# Fitting an antibody to a helix and a strand edge

How can one binding surface satisfy greasy side chains, exposed backbone groups and charges at once? The Pcc1-like subunit of the KEOPS complex from Thermoprotei presents all three: a partly hydrophobic helix lies beside an open strand edge, with arginines nearby. A binder must cover the nonpolar surface while replacing the hydrogen bonds that polar groups otherwise make with water.

Target sequence: MGSTEAGSHLEITLELGDEAMARATYRALVAEAVPRLRGVRAYVDLQGRALKLRVEAPDLRALRAASNSLIKLTYLALKVLESLVRGVGGSS

Starting antibody Fv: VH: DVKLVESGGGLVKPGGSLKLSCAASGFTFEDYAMSWVRQTPEKRLEWVAIIRQFTDETYYSDSVKGRFTISRDNAKNTLYLQMSSLKSEDTAMYYCTRLPPAVGLVGYFQYWGQGTSVTVSS VL: DIQMTQSPASLSASVGETVTITCRASGNIDYYLAWYQQKQGKSPQLLVYNTFFRADGVPSRFSGSGSGTQYSLKINSLQPEDFGSYYCQHDNSLPWTFGGGTKLEIK

A model of the two together, with the target as the first chain:
Amino acid sequence: MGSTEAGSHLEITLELGDEAMARATYRALVAEAVPRLRGVRAYVDLQGRALKLRVEAPDLRALRAASNSLIKLTYLALKVLESLVRGVGGSS
Amino acid sequence: DVKLVESGGGLVKPGGSLKLSCAASGFTFEDYAMSWVRQTPEKRLEWVAIIRQFTDETYYSDSVKGRFTISRDNAKNTLYLQMSSLKSEDTAMYYCTRLPPAVGLVGYFQYWGQGTSVTVSS
Amino acid sequence: DIQMTQSPASLSASVGETVTITCRASGNIDYYLAWYQQKQGKSPQLLVYNTFFRADGVPSRFSGSGSGTQYSLKINSLQPEDFGSYYCQHDNSLPWTFGGGTKLEIK
């Protein structure tokens, strides 16, 4: 059992190289269809060139699993986008 | 600040049509999934339809599927609900709502407009 | 489809009292439960989401709890502005459904 103040969450802020990269990464993350883990929510918010990632979970085990998944997904999106910028220019 | 303003409600006979609009401001409209929620005269709240950001994928409650169409115009920051084959059961206050910026589809309604009233009667 | 049963349907209480409103889901909703407040003549407003988390600007006297099929909203030390109706809602799976509401009247 938990309360409105007792649930677990993690926030990570990533400062990216520029706003276009941040926005492209944001769009990639929001568009992902991920299976729901029990009681877990993942959020991504864009503020300039900062991506604010938030994971909410009912307990620490779920928080760890979900946070790891979100970090891996974000890393993959960034690597793909960096490859596109090097080659031609970003896509929107 | 986030602002959602609905319009287009009114009186209509059964079988008729209406198109609702929701003007959005105070946020980057195209980045958010949007939804319509309605409240019946009995004060029951019912989810109606969702449209996702970017993909424009749509979902409808069974009570409106095939009769209502949700759409968006990101250039005009406007959400729409085209209602057809209206029934008395569709009488309600219709609210435009914004969904949270989540990975995947998340259905709690962060912000609500003031609502626009639809009455379906003979 | 998961149905939400909310109780009580109405409740009278005095300023300063603590009240609890409950929701029961017909199946497990895994903490995916929100609470809304609707003041007379106004649109609903989000109070609590994912069982535990208050929306921005919501006073700490509001707290949510629960798991599985049973969930509660607790309001400590009622204030005059807390008068209105309260709705629970799950978003575990489509269709998303609301409880029938609880009308809170302040004596």

Antibody residues carry HC or LC, for heavy or light chain, and residues without a prefix belong to the target. Numbering is sequential along each chain. Every structure and every effect on binding here comes from computation rather than experiment. Each variant is built on the running best, initially the starting design, and compared with it.

## Variant 1

Problem: LC Asn50 hydrogen-bonds to Arg41, Tyr43 and Glu56, LC Phe53 rests against Gly7, Ser8 and Glu56, and LC Asp91 forms a salt bridge with Arg41. What does LC N50P + LC F53R + LC D91G do?

Solution: The modelled interface deteriorates sharply. No reliable pose emerges, so contacts cannot tell us which substitution is responsible.

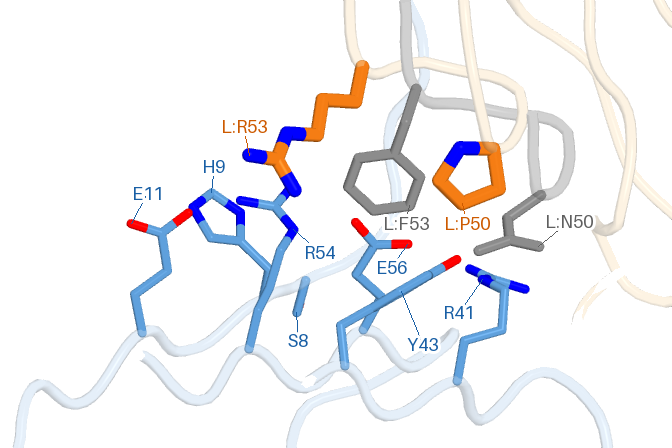
LC F53R + LC N50P near Arg41, Tyr43 and Glu56, with old side chains gray, new ones orange and target residues blue. In every panel, a dashed line is a polar contact in that particular model; the discussion ignores those that don't recur across predictions.

## Variant 2

Problem: HC Arg52 hydrogen-bonds to the backbone of Val30, HC Gln53 leans on that valine, and LC Asp91 pairs with Arg41. How does HC R52Q + HC Q53L + LC D91T fare?

Solution: It is strongly disfavored by the calculation. HC Leu53 still meets Val30, but HC Gln52 loses the backbone bond, and LC Thr91 offers Arg41 hydrogen bonds without a countercharge. Either loss could matter.

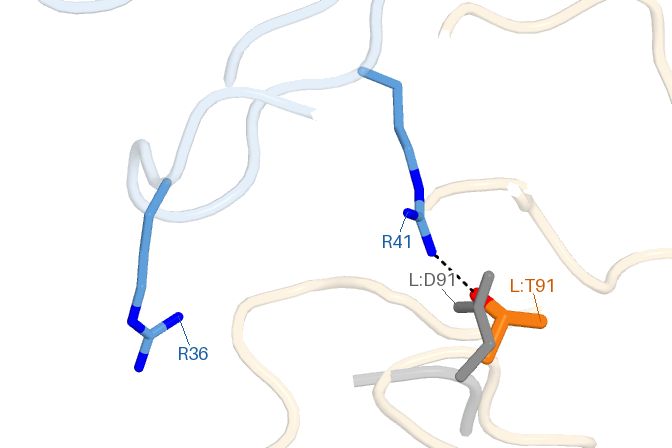
LC D91T beside Arg36 and Arg41.

## Variant 3

Problem: HC Gln53 touches Val30, HC Ala102 touches Tyr43, and LC Phe52 covers Gly7 and Pro58. What follows from HC Q53D + HC A102V + LC F52W?

Solution: The predicted effect is negative. HC Val102 adds contact with Arg41 and LC Trp52 with Ala6, but HC Asp53 only grazes Tyr26 and Val30. A carboxylate may suit this nonpolar patch poorly.

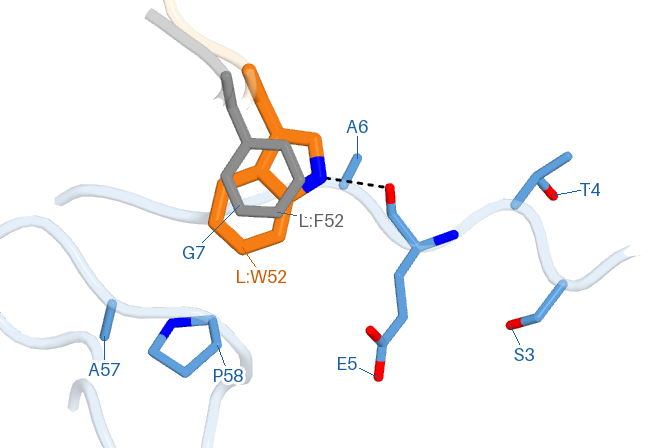
LC F52W near Ala6, Gly7 and Pro58.

## Variant 4

Problem: In CDR-H3, HC Val103 contacts Val34 and Ala42, pairing backbones with the latter, and HC Tyr108 touches and hydrogen-bonds to Tyr43. LC Asp30 forms a salt bridge with Arg38. What about HC V103I + HC Y108H + LC D30N?

Solution: The modelled interface improves, and all three substitutions carry forward. HC Ile103 and HC His108 keep the hydrogen bonds, while LC Asn30 trades the salt bridge for a backbone bond to Gly39. New bonds from HC Tyr32 to Asp45 and from the LC Asp91 backbone to Arg41 may contribute.

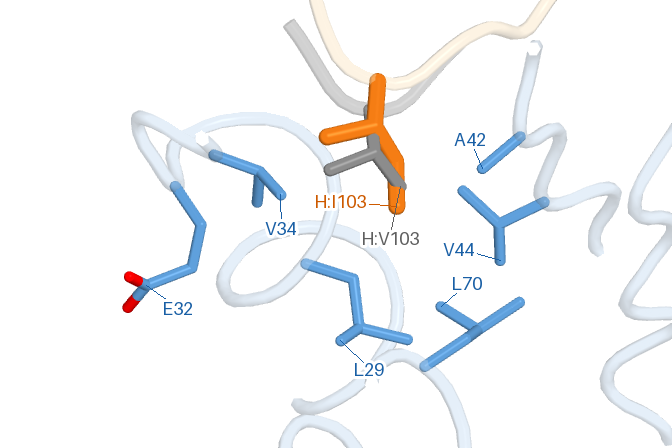
HC V103I among Leu29, Val34, Ala42 and Val44.

## Variant 5

Problem: HC Phe54 in CDR-H2 lies across the helix at Tyr26, Arg27 and Val30. LC Tyr31 contacts Gly39 and Pro58, and LC Asp91 pairs with Arg41. Where does HC F54S + LC Y31I + LC D91N lead?

Solution: It underperforms badly in silico. HC Ser54 makes no lasting contact, LC Ile31 retains only Gly39, and LC Asn91 hydrogen-bonds to Arg41 without the salt bridge. Lost aromatic packing and lost charge pairing are both plausible causes.

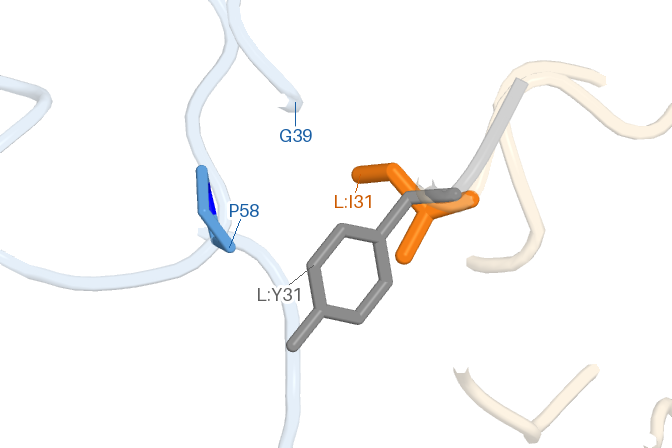
LC Y31I beside Gly39 and Pro58.

## Variant 6

Problem: HC Asp31 in CDR-H1 pairs with Arg23 and contacts Tyr26, while HC Gly104 has no stable partner. LC Tyr31 touches Gly39 and Pro58, and LC Phe53 touches Gly7 through His9 and Glu56. What comes of HC D31Y + HC G104T + LC Y31R + LC F53L?

Solution: The predicted effect is positive, making this the running best. In a shifted pose, HC Tyr31 lies against Arg23, Tyr26 and Leu46, keeping a backbone bond to Tyr26. HC Thr104 touches Leu37 and hydrogen-bonds to the Ala42 backbone, and HC Gln53 gains a bond to Tyr26. Both new LC residues largely disengage, so the added HC contacts probably outweigh those surrendered.

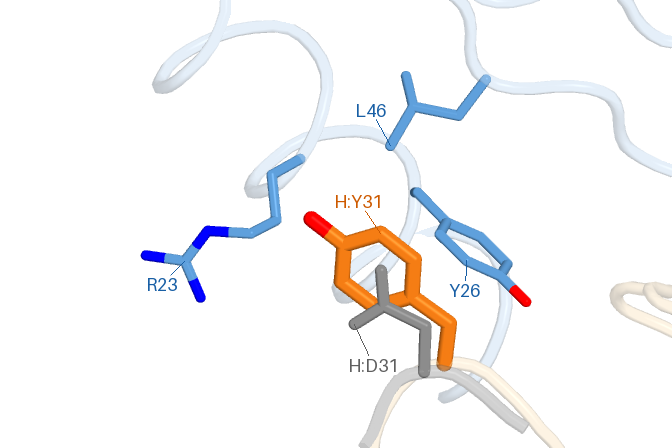
HC D31Y with Arg23, Tyr26 and Leu46.

## Variant 7

Problem: HC Tyr31 and HC Phe54 both contact Tyr26. HC Ile103 now nestles among Tyr26, Leu29, Val30, Ala33, Leu37 and Ala42, and LC Asn30 touches Pro58. How does HC Y31W + HC F54Y + HC I103G + LC N30I compare?

Solution: The calculation disfavors it heavily. The pose moves, and all four new residues merely brush the target. Glycine cannot fill the hydrophobic space between helix and strand, which is probably part of the cost.

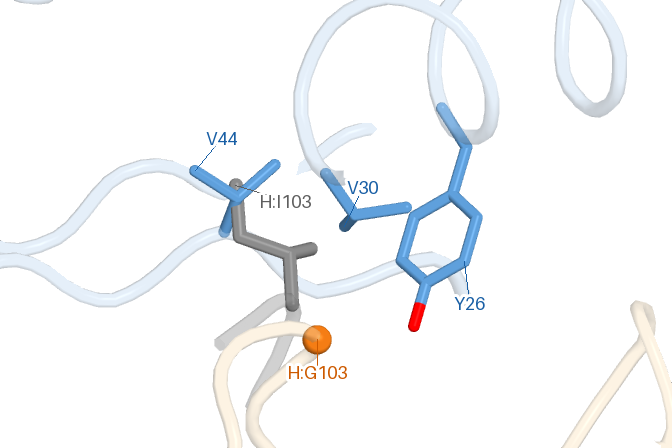
HC I103G near Tyr26, Val30 and Val44, with the old binder superimposed on the new pose.

## Variant 8

Problem: HC Phe54 covers the helix, HC Thr55 touches Ala31, HC Leu105 skims Val34 and Arg41, and LC Asp91 pairs with Arg41. What should we expect of HC F54K + HC T55V + HC L105A + LC D91E?

Solution: The predicted effect is strongly negative, with no dependable pose to explain it. Keeping a negative charge at LC position 91 is not enough in this combination.

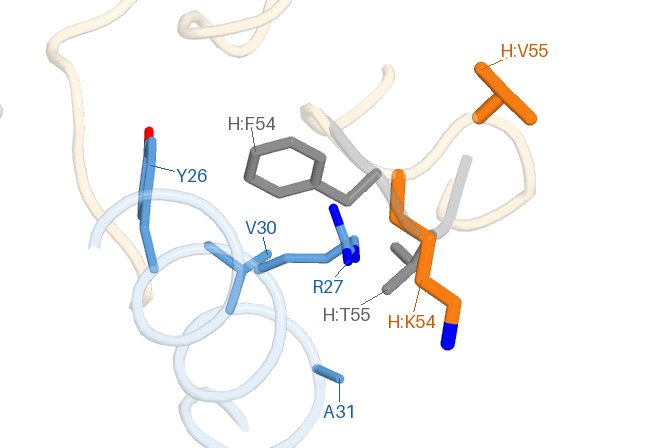
HC F54K + HC T55V near Tyr26, Arg27, Val30 and Ala31, superimposed on the earlier pose.

## Variant 9

Problem: HC Tyr31, HC Arg52 and HC Phe54 engage the helix from Arg23 to Val30, and HC Ile103 sits between helix and strand. What does HC Y31R + HC R52S + HC F54Y + HC I103L bring?

Solution: The modelled interface deteriorates greatly. HC Tyr54 preserves the packing, but HC Arg31 loses Arg23, HC Ser52 loses the Val30 bond, and HC Leu103 exchanges Tyr26 and Leu37 for Tyr43 and Val44. A looser hold on the helix is a likely reason.

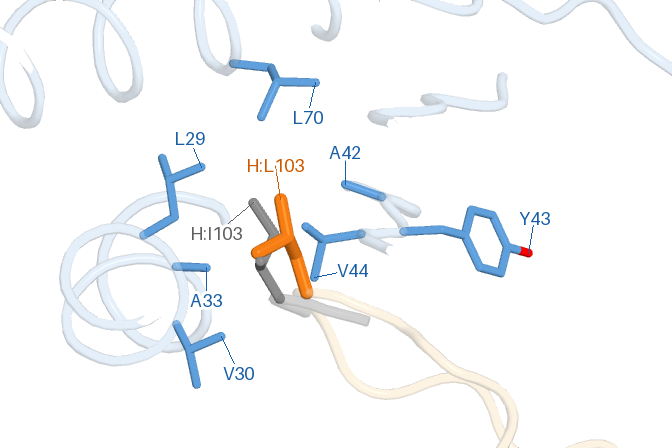
HC I103L among Leu29, Val30, Ala33, Ala42 and Val44.

## Variant 10

Problem: HC Thr55 touches Ala31, while LC Tyr32 rests on Arg41 and LC Asp91 balances that arginine's charge. What happens with HC T55L + LC Y32F + LC D91S?

Solution: In silico, it underperforms by a wide margin. HC Leu55 and LC Phe32 keep their partners, but LC Ser91 makes only a hydrogen bond to Arg41, and HC Ile103 loses Leu37. The missing salt bridge is the leading suspect, though it is not tested alone.

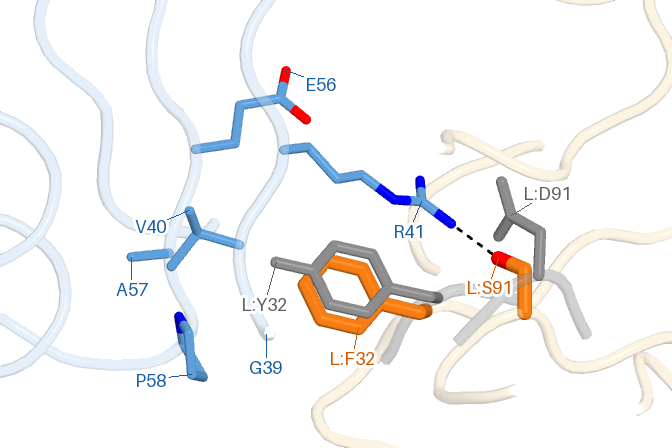
LC Y32F + LC D91S around Gly39, Val40 and Arg41.

## Variant 11

Problem: HC Phe54 contacts the helix, HC Ala102 meets Tyr43, LC Leu53 has no regular partner, and LC Asp91 pairs with Arg41. How does HC F54D + HC A102R + LC L53I + LC D91T do?

Solution: It is strongly disfavored by the calculation and yields no trustworthy pose. Removing both the aromatic ring and the partner of Arg41 may be responsible, but there are no contacts to check.

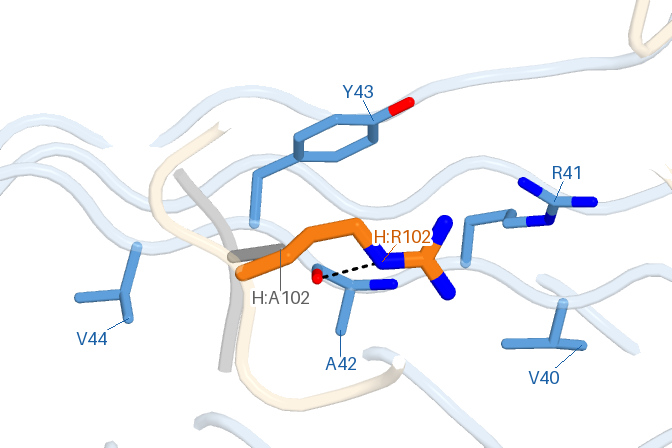
HC A102R beside Arg41, Ala42 and Tyr43.

## Variant 12

Problem: HC Thr104 touches Leu37 and bonds to the Ala42 backbone, HC Leu105 grazes Val34 and Arg41, and LC Asn30 meets Pro58. What is the effect of HC T104M + HC L105M + LC N30Y?

Solution: A large negative effect is predicted. HC Met104 contacts Arg41 and Ala42 without the hydrogen bond, HC Met105 skims Arg41, and LC Tyr30 lies against Arg38. HC Ile103 loses Tyr26 and Leu29, suggesting that the loop is less well seated.

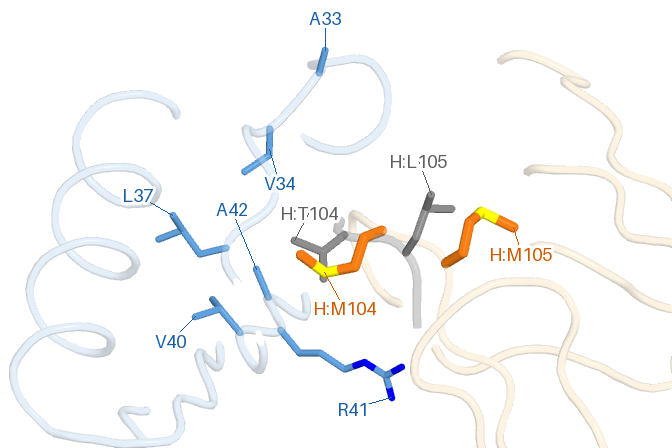
HC T104M + HC L105M near Val34, Leu37, Arg41 and Ala42.

## Variant 13

Problem: HC Arg52 and HC Phe54 converge on Val30, HC Ala102 touches Tyr43, and LC Asn30 touches Pro58. What results from HC R52A + HC F54W + HC A102Y + LC N30E?

Solution: The modelled interface deteriorates severely, and the pose is too uncertain to interpret. Crowding by the larger rings is possible, but remains a guess.

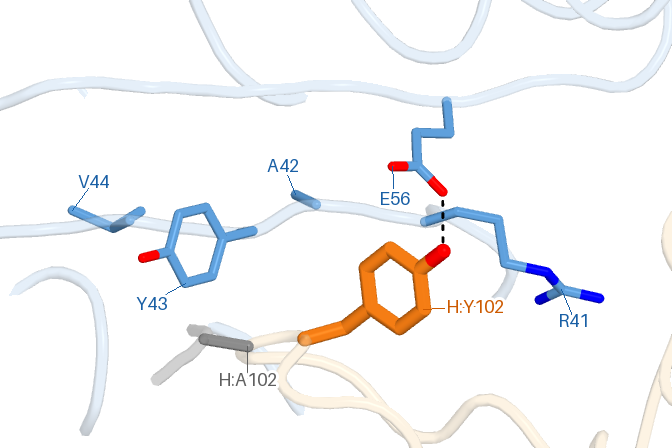
HC A102Y near Arg41, Tyr43 and Glu56.

## Variant 14

Problem: HC Thr104 engages Leu37 and Ala42, LC Asn30 touches Pro58, LC Tyr32 rests on Arg41, and LC Leu53 lacks a stable contact. How does HC T104L + LC N30L + LC Y32H + LC L53I fare?

Solution: It greatly underperforms in silico. The pose shifts, with LC Leu30 on Arg38 and Gly39, LC His32 on Gly39 and Arg41, and LC Ile53 brushing Glu56. HC Leu104 touches Val34 but loses the Ala42 bond, and HC Ile103 again loses Tyr26 and Leu29. Threonine's small size and hydroxyl may help position the loop.

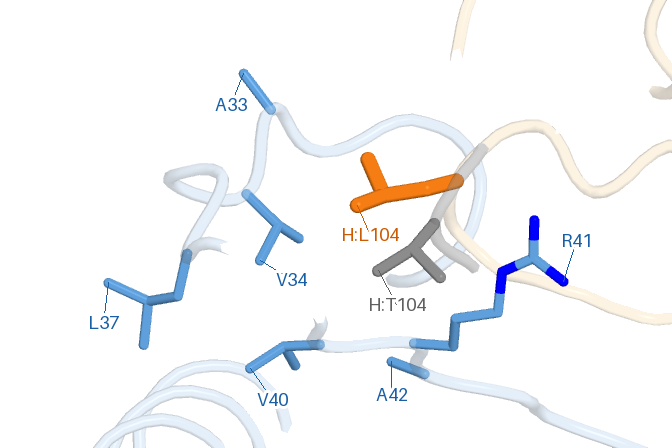
HC T104L among Val34, Leu37 and Ala42.

## Variant 15

Problem: HC Tyr31 covers Arg23, Tyr26 and Leu46, and HC Thr104 engages Leu37 and Ala42. HC Val106 contacts Arg41 and Tyr43, and LC Asn92 grazes Arg41. What does HC Y31D + HC T104G + HC V106N + LC N92Y do?

Solution: The calculation strongly disfavors it. In a shifted pose, HC Asp31 regains the Arg23 salt bridge, HC Asn106 bonds to Arg36 and Arg41, and LC Tyr92 meets Arg36. These gains apparently cannot offset lost helix contacts and a nearly detached HC Gly104.

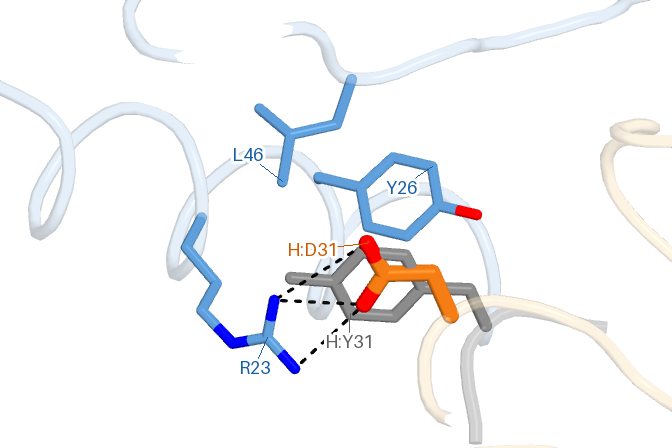
HC Y31D with Arg23, Tyr26 and Leu46.

## Variant 16

Problem: HC Phe54 covers the helix and LC Asp91 pairs with Arg41, while HC Leu105 skims Val34 and Arg41 and LC Arg31 brushes Glu5. What about HC F54P + HC L105I + LC R31G + LC D91G?

Solution: The predicted effect is sharply negative, and no credible pose is found. Proline and glycine might reshape the loops as well as remove contacts, but the cause is unresolved.

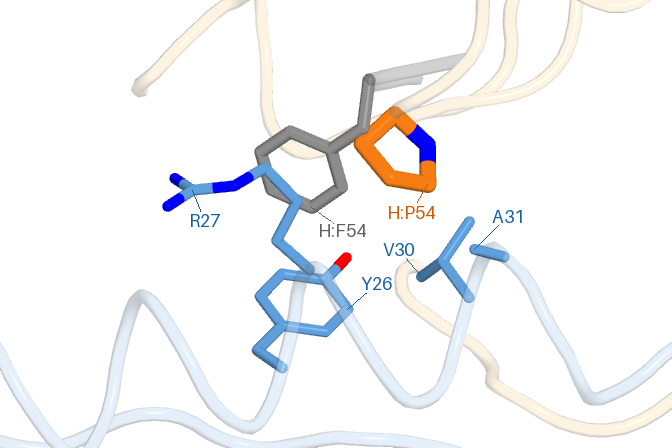
HC F54P near Tyr26, Arg27 and Val30, superimposed on the earlier pose.

## Variant 17

Problem: HC Tyr59 grazes Val34, HC Leu99 has no lasting target contact, and LC Asn50 hydrogen-bonds to Tyr43 and Glu56. Where does HC Y59L + HC L99N + LC N50P lead?

Solution: It outperforms the running best in silico and replaces it. None of the new residues holds a steady contact, although LC Tyr49 gains a hydrogen bond to Arg41. The contacts explain little here, and a change in loop shape is one possibility. LC N50P also appears in variant 1, a warning against judging one substitution by its group's result.

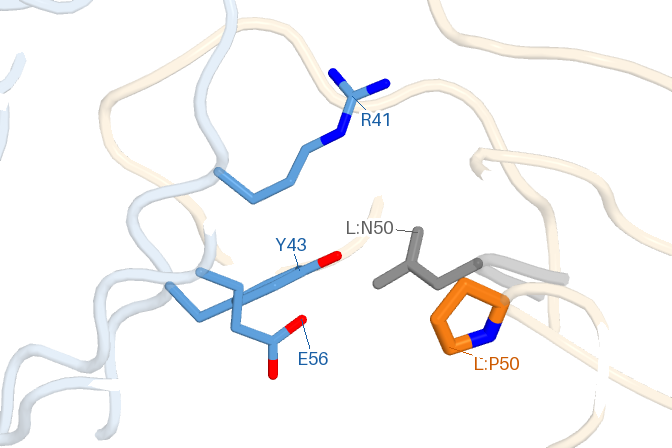
LC N50P near Arg41, Tyr43 and Glu56.

## What this target wants

Variant 17 is the overall best, with a confidently modelled interface that is predicted to improve greatly on the start. It combines the substitutions of variants 4, 6 and 17.

Final sequence: VH: DVKLVESGGGLVKPGGSLKLSCAASGFTFEYYAMSWVRQTPEKRLEWVAIIRQFTDETLYSDSVKGRFTISRDNAKNTLYLQMSSLKSEDTAMYYCTRNPPAITLVGHFQYWGQGTSVTVSS VL: DIQMTQSPASLSASVGETVTITCRASGNINRYLAWYQQKQGKSPQLLVYPTFLRADGVPSRFSGSGSGTQYSLKINSLQPEDFGSYYCQHDNSLPWTFGGGTKLEIK

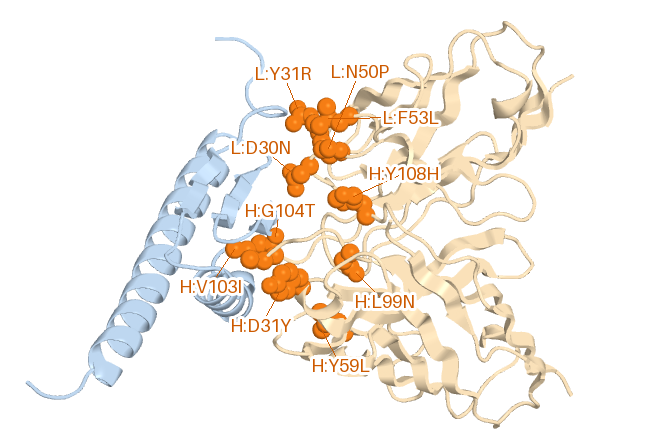
The final complex, with the target pale blue, the binder pale orange and side chains that differ from the start as orange spheres.

Every variant changes several residues, so preferences at single positions are inferences. On the helix, the predictions favor the aromatic rings of HC Tyr31 and HC Phe54 around Tyr26. These are supported by hydrogen bonds from HC Arg52 and HC Gln53, and by a salt bridge from HC Glu30 to Arg23.

Along the strand, they favor backbone pairing of HC Pro101 with Val44 and HC Ile103 with Ala42. The preferred side chains are small at HC position 102, branched and hydrophobic at HC 103, and compact with a hydroxyl at HC 104. At Arg41, they favor the short carboxylate of LC Asp91, accompanied by LC Tyr32 and LC Tyr49.

The predictions argue against replacing HC Arg52, HC Phe54, HC Ile103, HC Thr104 or LC Asp91, and against enlarging HC Ala102. Every variant that does so is disfavored, even when the replacement looks conservative.